Q: What is the target?

A: It is the bacterial UPF0235 protein HY329_02040, and the binder is a 125-residue nanobody.

Q: Here is the target sequence: MTAHLDVRVQPGAKRESVTAQPDGSLRVSVRAPALEGRANRAVEELLAKTLGIPRSRVRIIRGESARQKVVEVETLDAEECLRRIGS

And the starting nanobody: DVQLVESGGGLVNPGGSLRLSCAASGRTVSDYAMGWFRQAPGKEREFVVAISSSGITDDAVSLEGRFTISRDNAKNTVYLQINSLRPEDTAVYYCASTRRPGSFGFDRPSDYAYWGQGTLVTVSS

Co-folded model of the target and the binder:
């Protein structure tokens, strides 16, 4: 089971957050700056923590330099991901 | 044939703003994803902004929101608005169009099939 999540990223934020949007996409804020992949690693780590799964099951697969990204999550479907984020 | 023609480049002062235009022919800009890339001397072509066929915009996270894409469907033209110009923004700016409609993740040059000739932006130091 694999989910592909549409994510919009805010790097350099004061607070970290993961928020589901009505259309099923996520807004993800991380403290890490948009520098040398730091924000991307922070996004993967925060999503893994929020979902309660190992970091190795969360990977950015598209949009590595862009604010709009696609994140692959292993062992969960998209509905379960959104349920965990909304709780 | 698809052709993209950029214009609006030039010499500008730091802190200024500039709007680049990309006039398209041979396709309707609102039917495809459109993007702007830039290439500084000695560097690889770098993603700047994109707009999907549905109008969802995207931008490079490293550019901290200083770059905005828009389009004017009546003129079949996309625009790049550059604000708070810095010397490191000096580059040739390219307009590009995908082969087919897209949604997210079009931040690689290989995602784009058609390219303009580029327009040079020089920010004085």
């Amino acid at each position: 089971m694999t989910a592909h999540l549409d994510v919009r990223v805010q790097p350099g934020a004061k607070r970290e957050s993961v928020t589901a949007q009505p259309d099923g996409s996520l807004r993800v804020s991380v403290r890490a700056p948009a520098l040398e992949g730091r924000a991307n690693r922070a996004v993967e780590e925060l999503l893994a923590k929020t979902l309660g799964i190992p970091r190795s099951r969360v990977r950015i697969i598209r949009g590595e330099s862009a604010r709009q990204k696609v994140v692959e999550v292993e062992t969960l479907d998209a509905e379960e991901c959104l349920r965990r984020i909304g709780s | 044939d698809v052709q993209l023609v950029e214009s609006g480049g030039g010499l500008v002062n730091p802190g200024g703003s500039l709007r680049l235009s990309c006039a398209a022919s041979g396709r309707t800009v609102s039917d495809y994803a459109m993007g702007w890339f830039r290439q500084a001397p000695g560097k690889e072509r770098e993603f700047v902004v994109a707009i999907s066929s549905s109008g969802i915009t995207d931008d490079a996270v490293s550019l901290e929101g200083r770059f905005t894409i828009s389009r004017d469907n009546a003129k079949n033209t996309v625009y790049l608005q550059i604000n708070s110009l810095r010397p490191e923004d000096t580059a040739v700016y390219y307009c590009a169009s995908t082969r087919r409609p897209g949604s997210f993740g079009f931040d690689r040059p290989s995602d784009y099939a058609y390219w303009g000739q580029g327009t040079l932006v020089t920010v004085s130091s």

Where is the site?

A: It centres on the target's G63 to R67 loop and the flanking strands, with R8, Q10, P11 and A34 nearby. Numbering runs sequentially along each chain, without an antibody scheme. All structures, and all gains, losses and neutral results, are computed estimates rather than measurements.

Q: What does the binder's F104L, in CDR3, do in the first round?

A: Predicted binding is improved, and L104 is carried forward. The phenylalanine only grazes target Q68 and the leucine makes no lasting contact, so the contacts don't explain the gain.

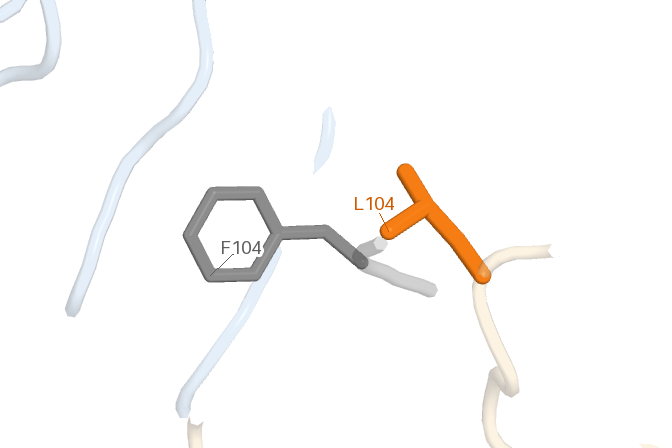
F104L, with the old binder overlaid on the new pose and no target residue near enough to draw; close-ups show old side chains gray, new ones orange and target residues blue. These views use one predicted model apiece and draw its polar contacts as dashes; some don't hold up in repeat predictions, and the text doesn't count them.

Q: What about D58F, in CDR2?

A: Predicted affinity falls sharply. D58 hydrogen-bonds to the backbone of target R67 and Q68 and rests against Q68. With phenylalanine, no reliable pose emerges, probably because a bulky ring with no polar groups cannot take over those bonds.

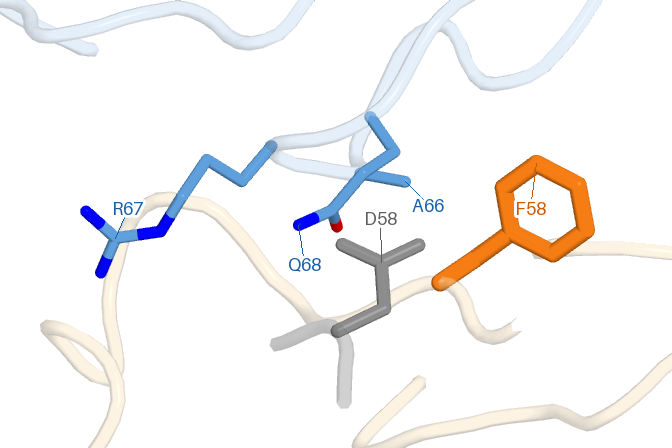
D58F beside target A66, R67 and Q68.

Q: And D58N?

A: This is a predicted gain, and it joins the current lead. Asparagine keeps the same backbone bonds and Q68 packing, while binder R108 regains a salt bridge to target E64 seen in the starting design. A neutral amide of similar size may suit this backbone better, since it can donate hydrogen bonds as well as accept them.

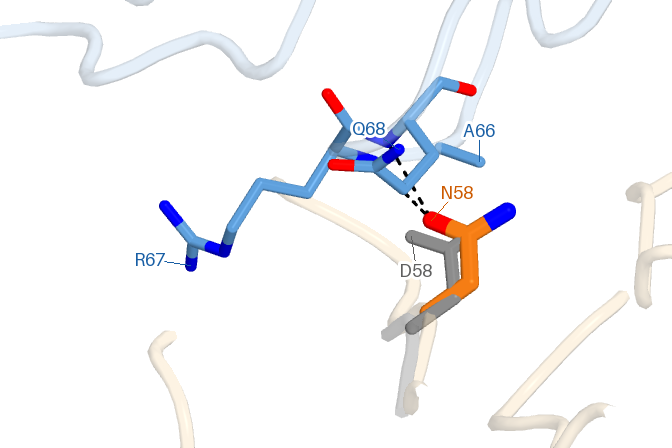
D58N with target A66, R67 and Q68.

Q: How does the same swap fare next door, as D59N?

A: It is expected to be a much weaker binder. D59 makes a main-chain hydrogen bond and a salt bridge with target R67. Asparagine keeps only the former, and the pose shifts, suggesting that charge matters here.

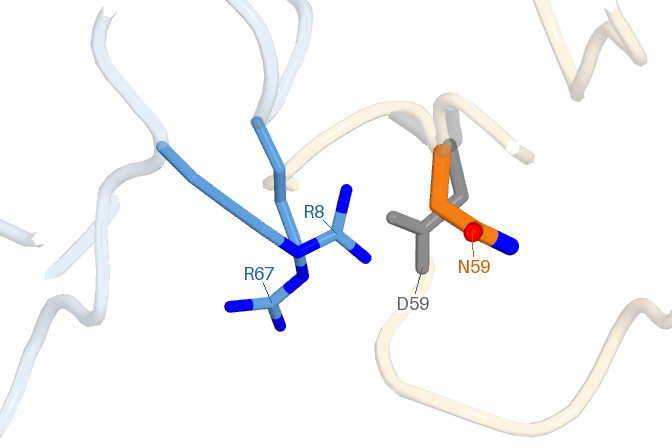
D59N near target R8 and R67.

Q: What happens with N58H?

A: Predicted binding is greatly reduced. The asparagine's bonds to the backbone of target R67 and Q68 give way to a complex that cannot be placed with confidence. Histidine can hydrogen-bond, but its ring may be too large.

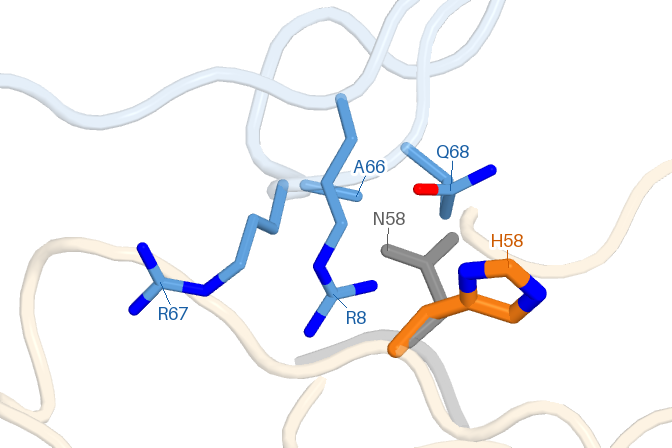
N58H overlaid on the earlier pose, with target R8, A66, R67 and Q68.

Q: What does D59L do?

A: It brings a large predicted loss. Leucine keeps the main-chain bond and packs against target R67, and binder V61 adds contacts with target S65 and A66. Apparently this packing cannot replace the salt bridge.

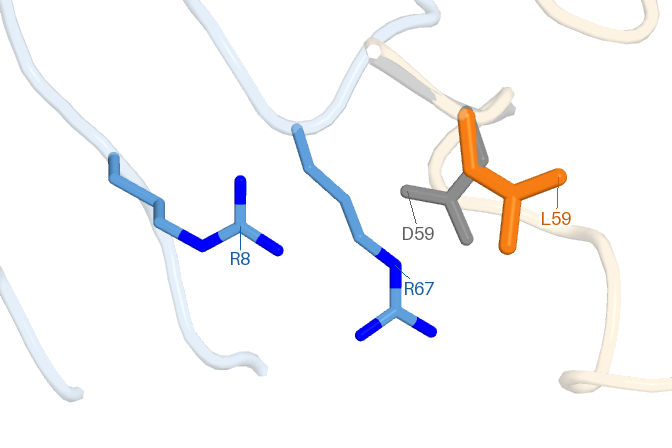
D59L beside target R8 and R67.

Q: And D59Q?

A: Predicted affinity falls, though less steeply. The main-chain bond survives and V61 gains the same packing, but the salt bridge goes, as does binder R108's hydrogen bond to the backbone of target I61. A longer polar side chain seems not to make up for the missing charge.

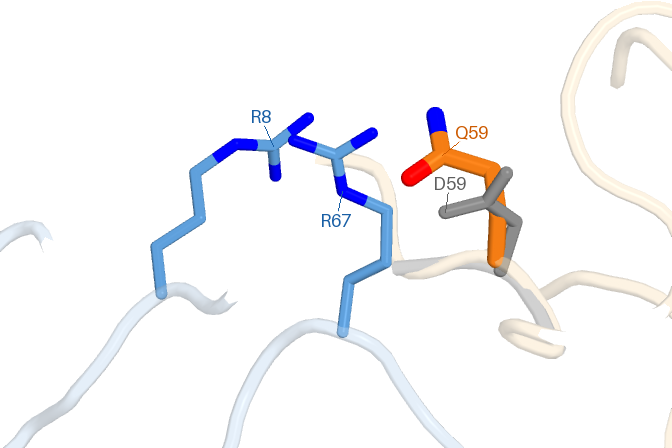
D59Q with target R8 and R67.

Q: What comes of N58G?

A: It is expected to reduce affinity greatly. Glycine loses the bonds to target R67 and Q68, only brushing R8 and Q68. Binder F106 also loses contact with target V70, and R108 with I61. Position 58 appears to need its polar side chain as well as a limit on size.

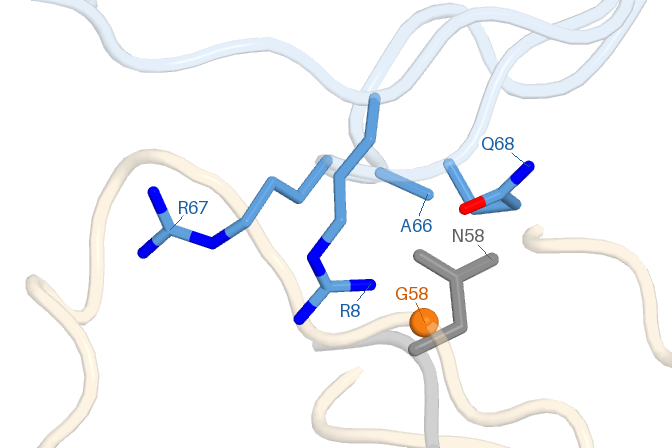
N58G among target R8, A66, R67 and Q68.

Q: In CDR3, what about D107Y?

A: The predicted loss is large. D107 nestles against target G63 and A66 and hydrogen-bonds to the backbone of E64 and S65 and to the S65 side chain, despite E64's like charge nearby. Tyrosine yields no dependable pose, probably because it cannot fit this polar loop as a compact carboxylate does.

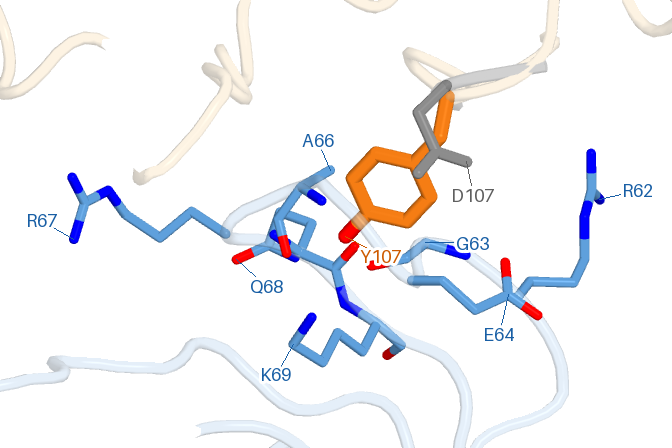
D107Y overlaid on the earlier pose, along target R62 to K69.

Q: How does D59E fare?

A: Predicted affinity rises, and E59 enters the current lead. The main-chain bond to target R67 stays, while the salt bridge moves from R67 to R8. Binder V61 gains packing on target S65 and A66, but it also does so with leucine and glutamine at 59. The likelier cause is therefore a negative charge with longer reach.

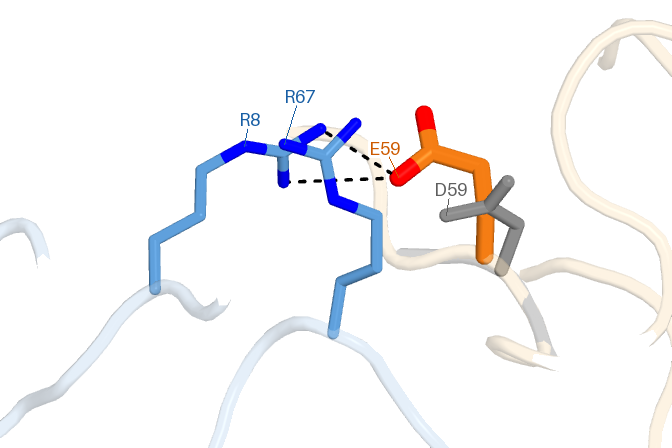
D59E alongside target R8 and R67.

Q: What does R108K do in CDR3?

A: Predicted binding is essentially unchanged, so R108 stays. Lysine preserves the salt bridge to target E64, although binder D107 loses its packing against target S65. Either positive side chain seems to serve.

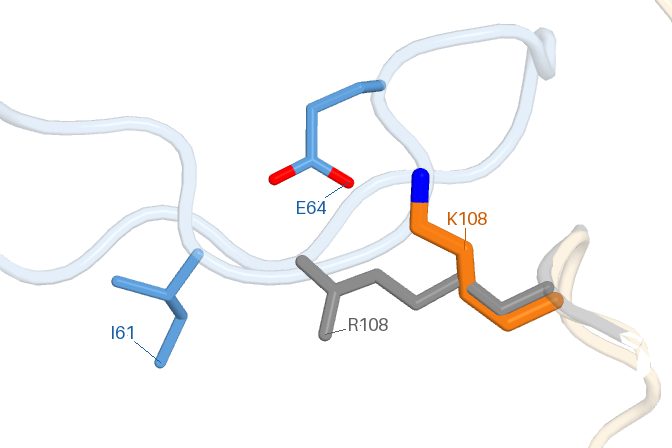
R108K near target I61 and E64.

Q: And the reversal, L104F?

A: Predicted affinity is about the same, and L104 is retained. Phenylalanine packs against target Q68 where leucine had no stable contact, but binder T57 loses a backbone hydrogen bond to target R8, and F106 loses contact with K69. These changes may cancel; the earlier preference for leucine seems to depend on the rest of the design.

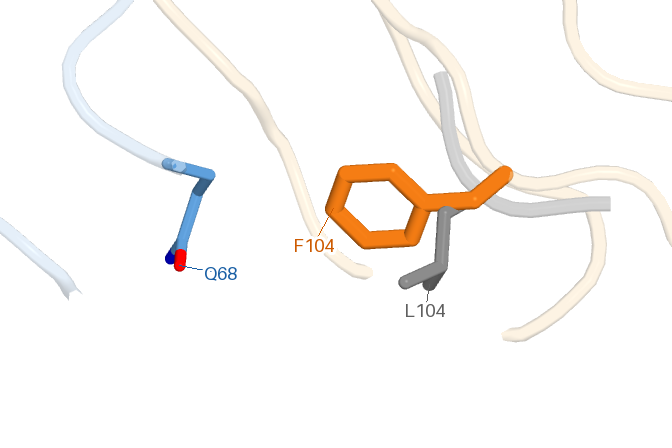
L104F beside target Q68.

Q: What about F106Q, also in CDR3?

A: It is expected to be a weaker binder. The phenylalanine lies across target R62, G63, K69 and V70, whereas glutamine reaches only R62. Binder D107 adds a bond to the backbone of target A66, which apparently cannot offset losing the ring's broad coverage.

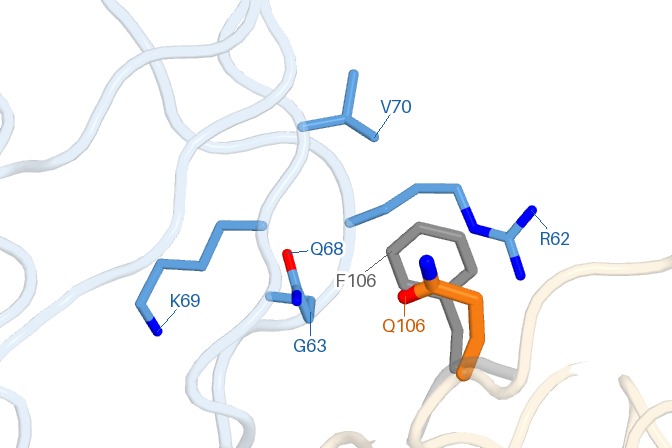
F106Q with target R62, G63, Q68, K69 and V70.

Q: What happens with I56K, in CDR2?

A: Predicted binding is reduced. Isoleucine just skims target Q68, and lysine just skims D23, without a salt bridge. Binder R108 ends up close to the like charge of target R62, which may contribute, but these contacts explain little.

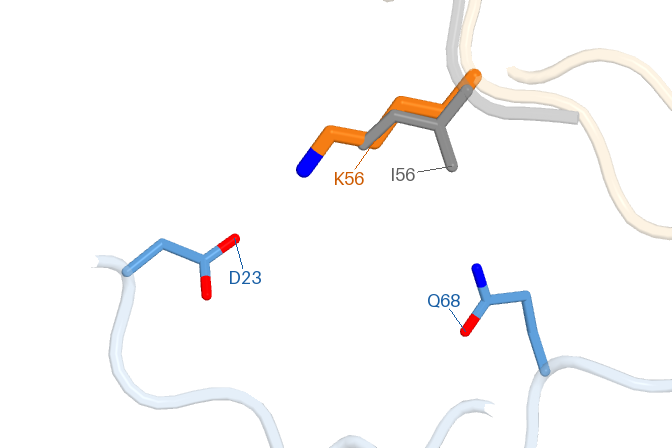
I56K near target D23 and Q68.

Q: And D31T, in CDR1?

A: Predicted binding is effectively unchanged, and the mutation is not kept. Neither residue makes a consistent contact with the target, which fits a position outside the interface.

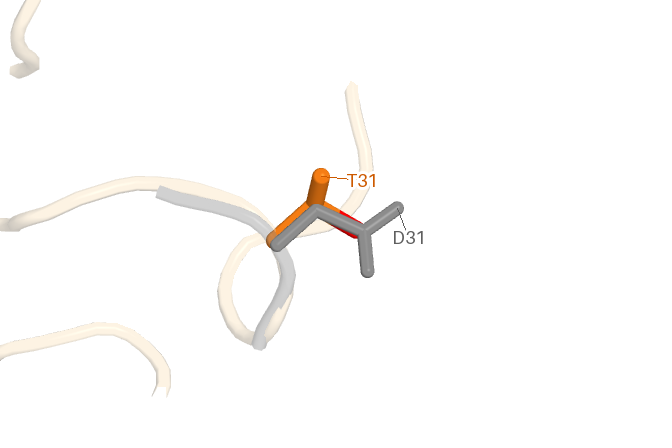
D31T, with no target residue close enough to draw.

Q: How does F106I fare?

A: Predicted affinity drops steeply. Isoleucine keeps target R62 but loses G63, K69 and V70. Binder V61 trades target A66 for P11, and T57 loses its bond to R8. With glutamine also falling short, this patch seems to need a broad, flat ring rather than hydrophobicity alone.

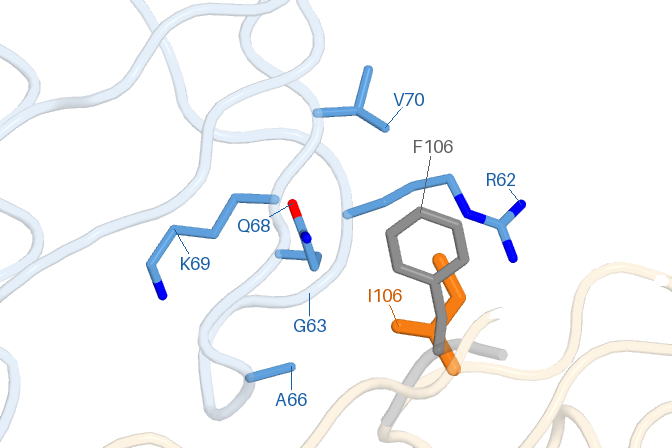
F106I among target R62, G63, K69 and V70.

Q: What does N58H do now that E59 is present?

A: It is again expected to reduce affinity greatly. Asparagine still bonds to the backbone of target R67 and Q68, while histidine again gives no trustworthy pose. The neighbouring glutamate does not seem to ease the fit.

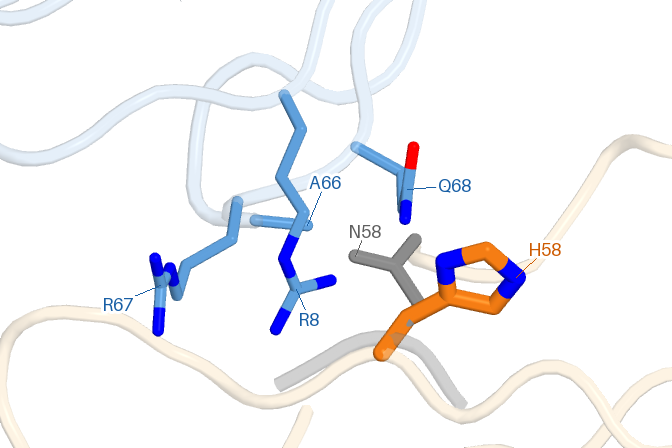
N58H overlaid on the earlier pose, beside target R8, A66, R67 and Q68.

Q: What about E59F?

A: The result is a large predicted loss. The main-chain bond to target R67 persists, but the salt bridge to R8 disappears, along with binder T57's bond to that arginine. Like the other uncharged residues tried here, phenylalanine presumably suffers from having no charge to pair.

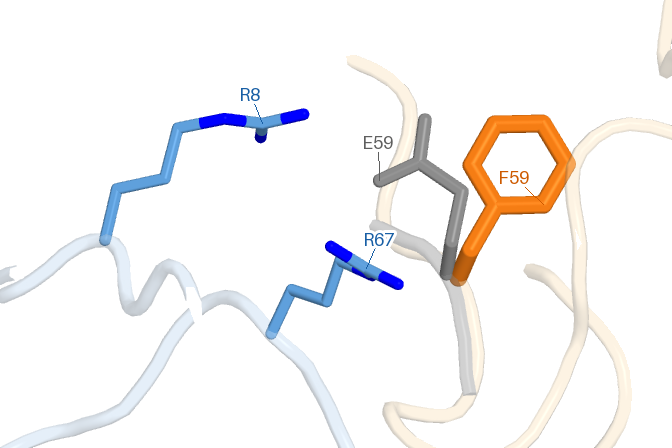
E59F near target R8 and R67.

Q: And D111S, in CDR3?

A: Predicted binding is sharply reduced. D111 forms a salt bridge with target R62, and with serine no convincing pose is found. That charge pair may help anchor CDR3.

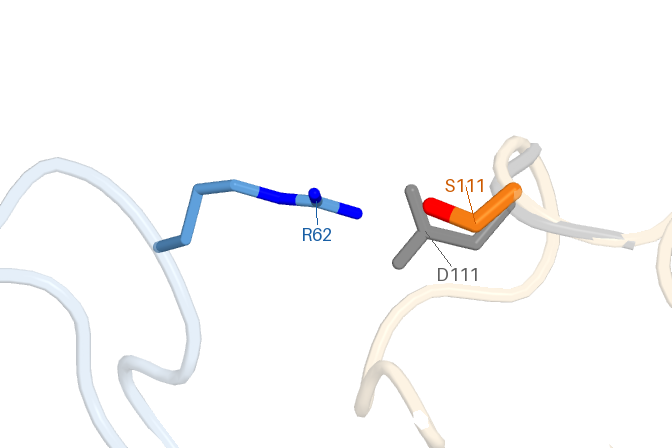
D111S overlaid on the earlier pose, next to target R62.

Q: Which design is best overall?

A: The one carrying D58N, D59E and F104L. It shows a large predicted gain over the start, with moderate confidence in the modelled interface.

Its sequence is: DVQLVESGGGLVNPGGSLRLSCAASGRTVSDYAMGWFRQAPGKEREFVVAISSSGITNEAVSLEGRFTISRDNAKNTVYLQINSLRPEDTAVYYCASTRRPGSLGFDRPSDYAYWGQGTLVTVSS

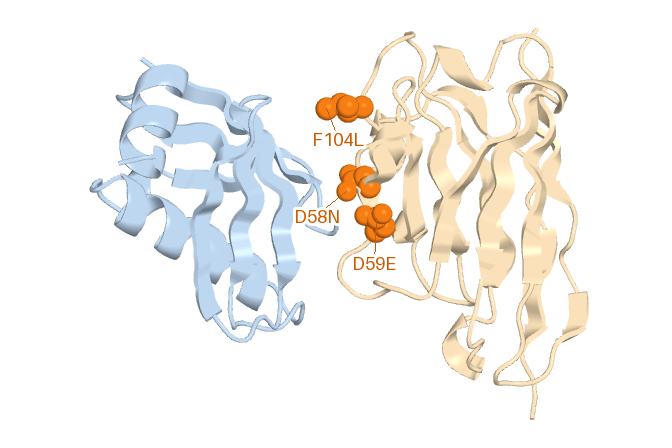
The final complex, with the target pale blue, the binder pale orange and the changed side chains as orange spheres.

Q: What does this target want from a binder?

A: The predictions favor a compact, neutral amide at binder position 58 to bond with the backbone of target R67 and Q68, and an acid at 59, preferably glutamate reaching target R8. In CDR3, they favor an aromatic ring at 106 across target R62, G63, K69 and V70, and aspartates at 107 for the loop and 111 for R62, though each aspartate is compared with just one alternative. Arginine or lysine at 108 can pair with target E64.

The binder's framework residues F47, V61 and E64 also contact the loop but are untested, while 31 and, in the best design, 104 tolerate the swaps tried. The predictions argue against rings or glycine at 58, uncharged residues at 59, lysine at 56, giving up the ring at 106, tyrosine at 107 and removing the charge at 111.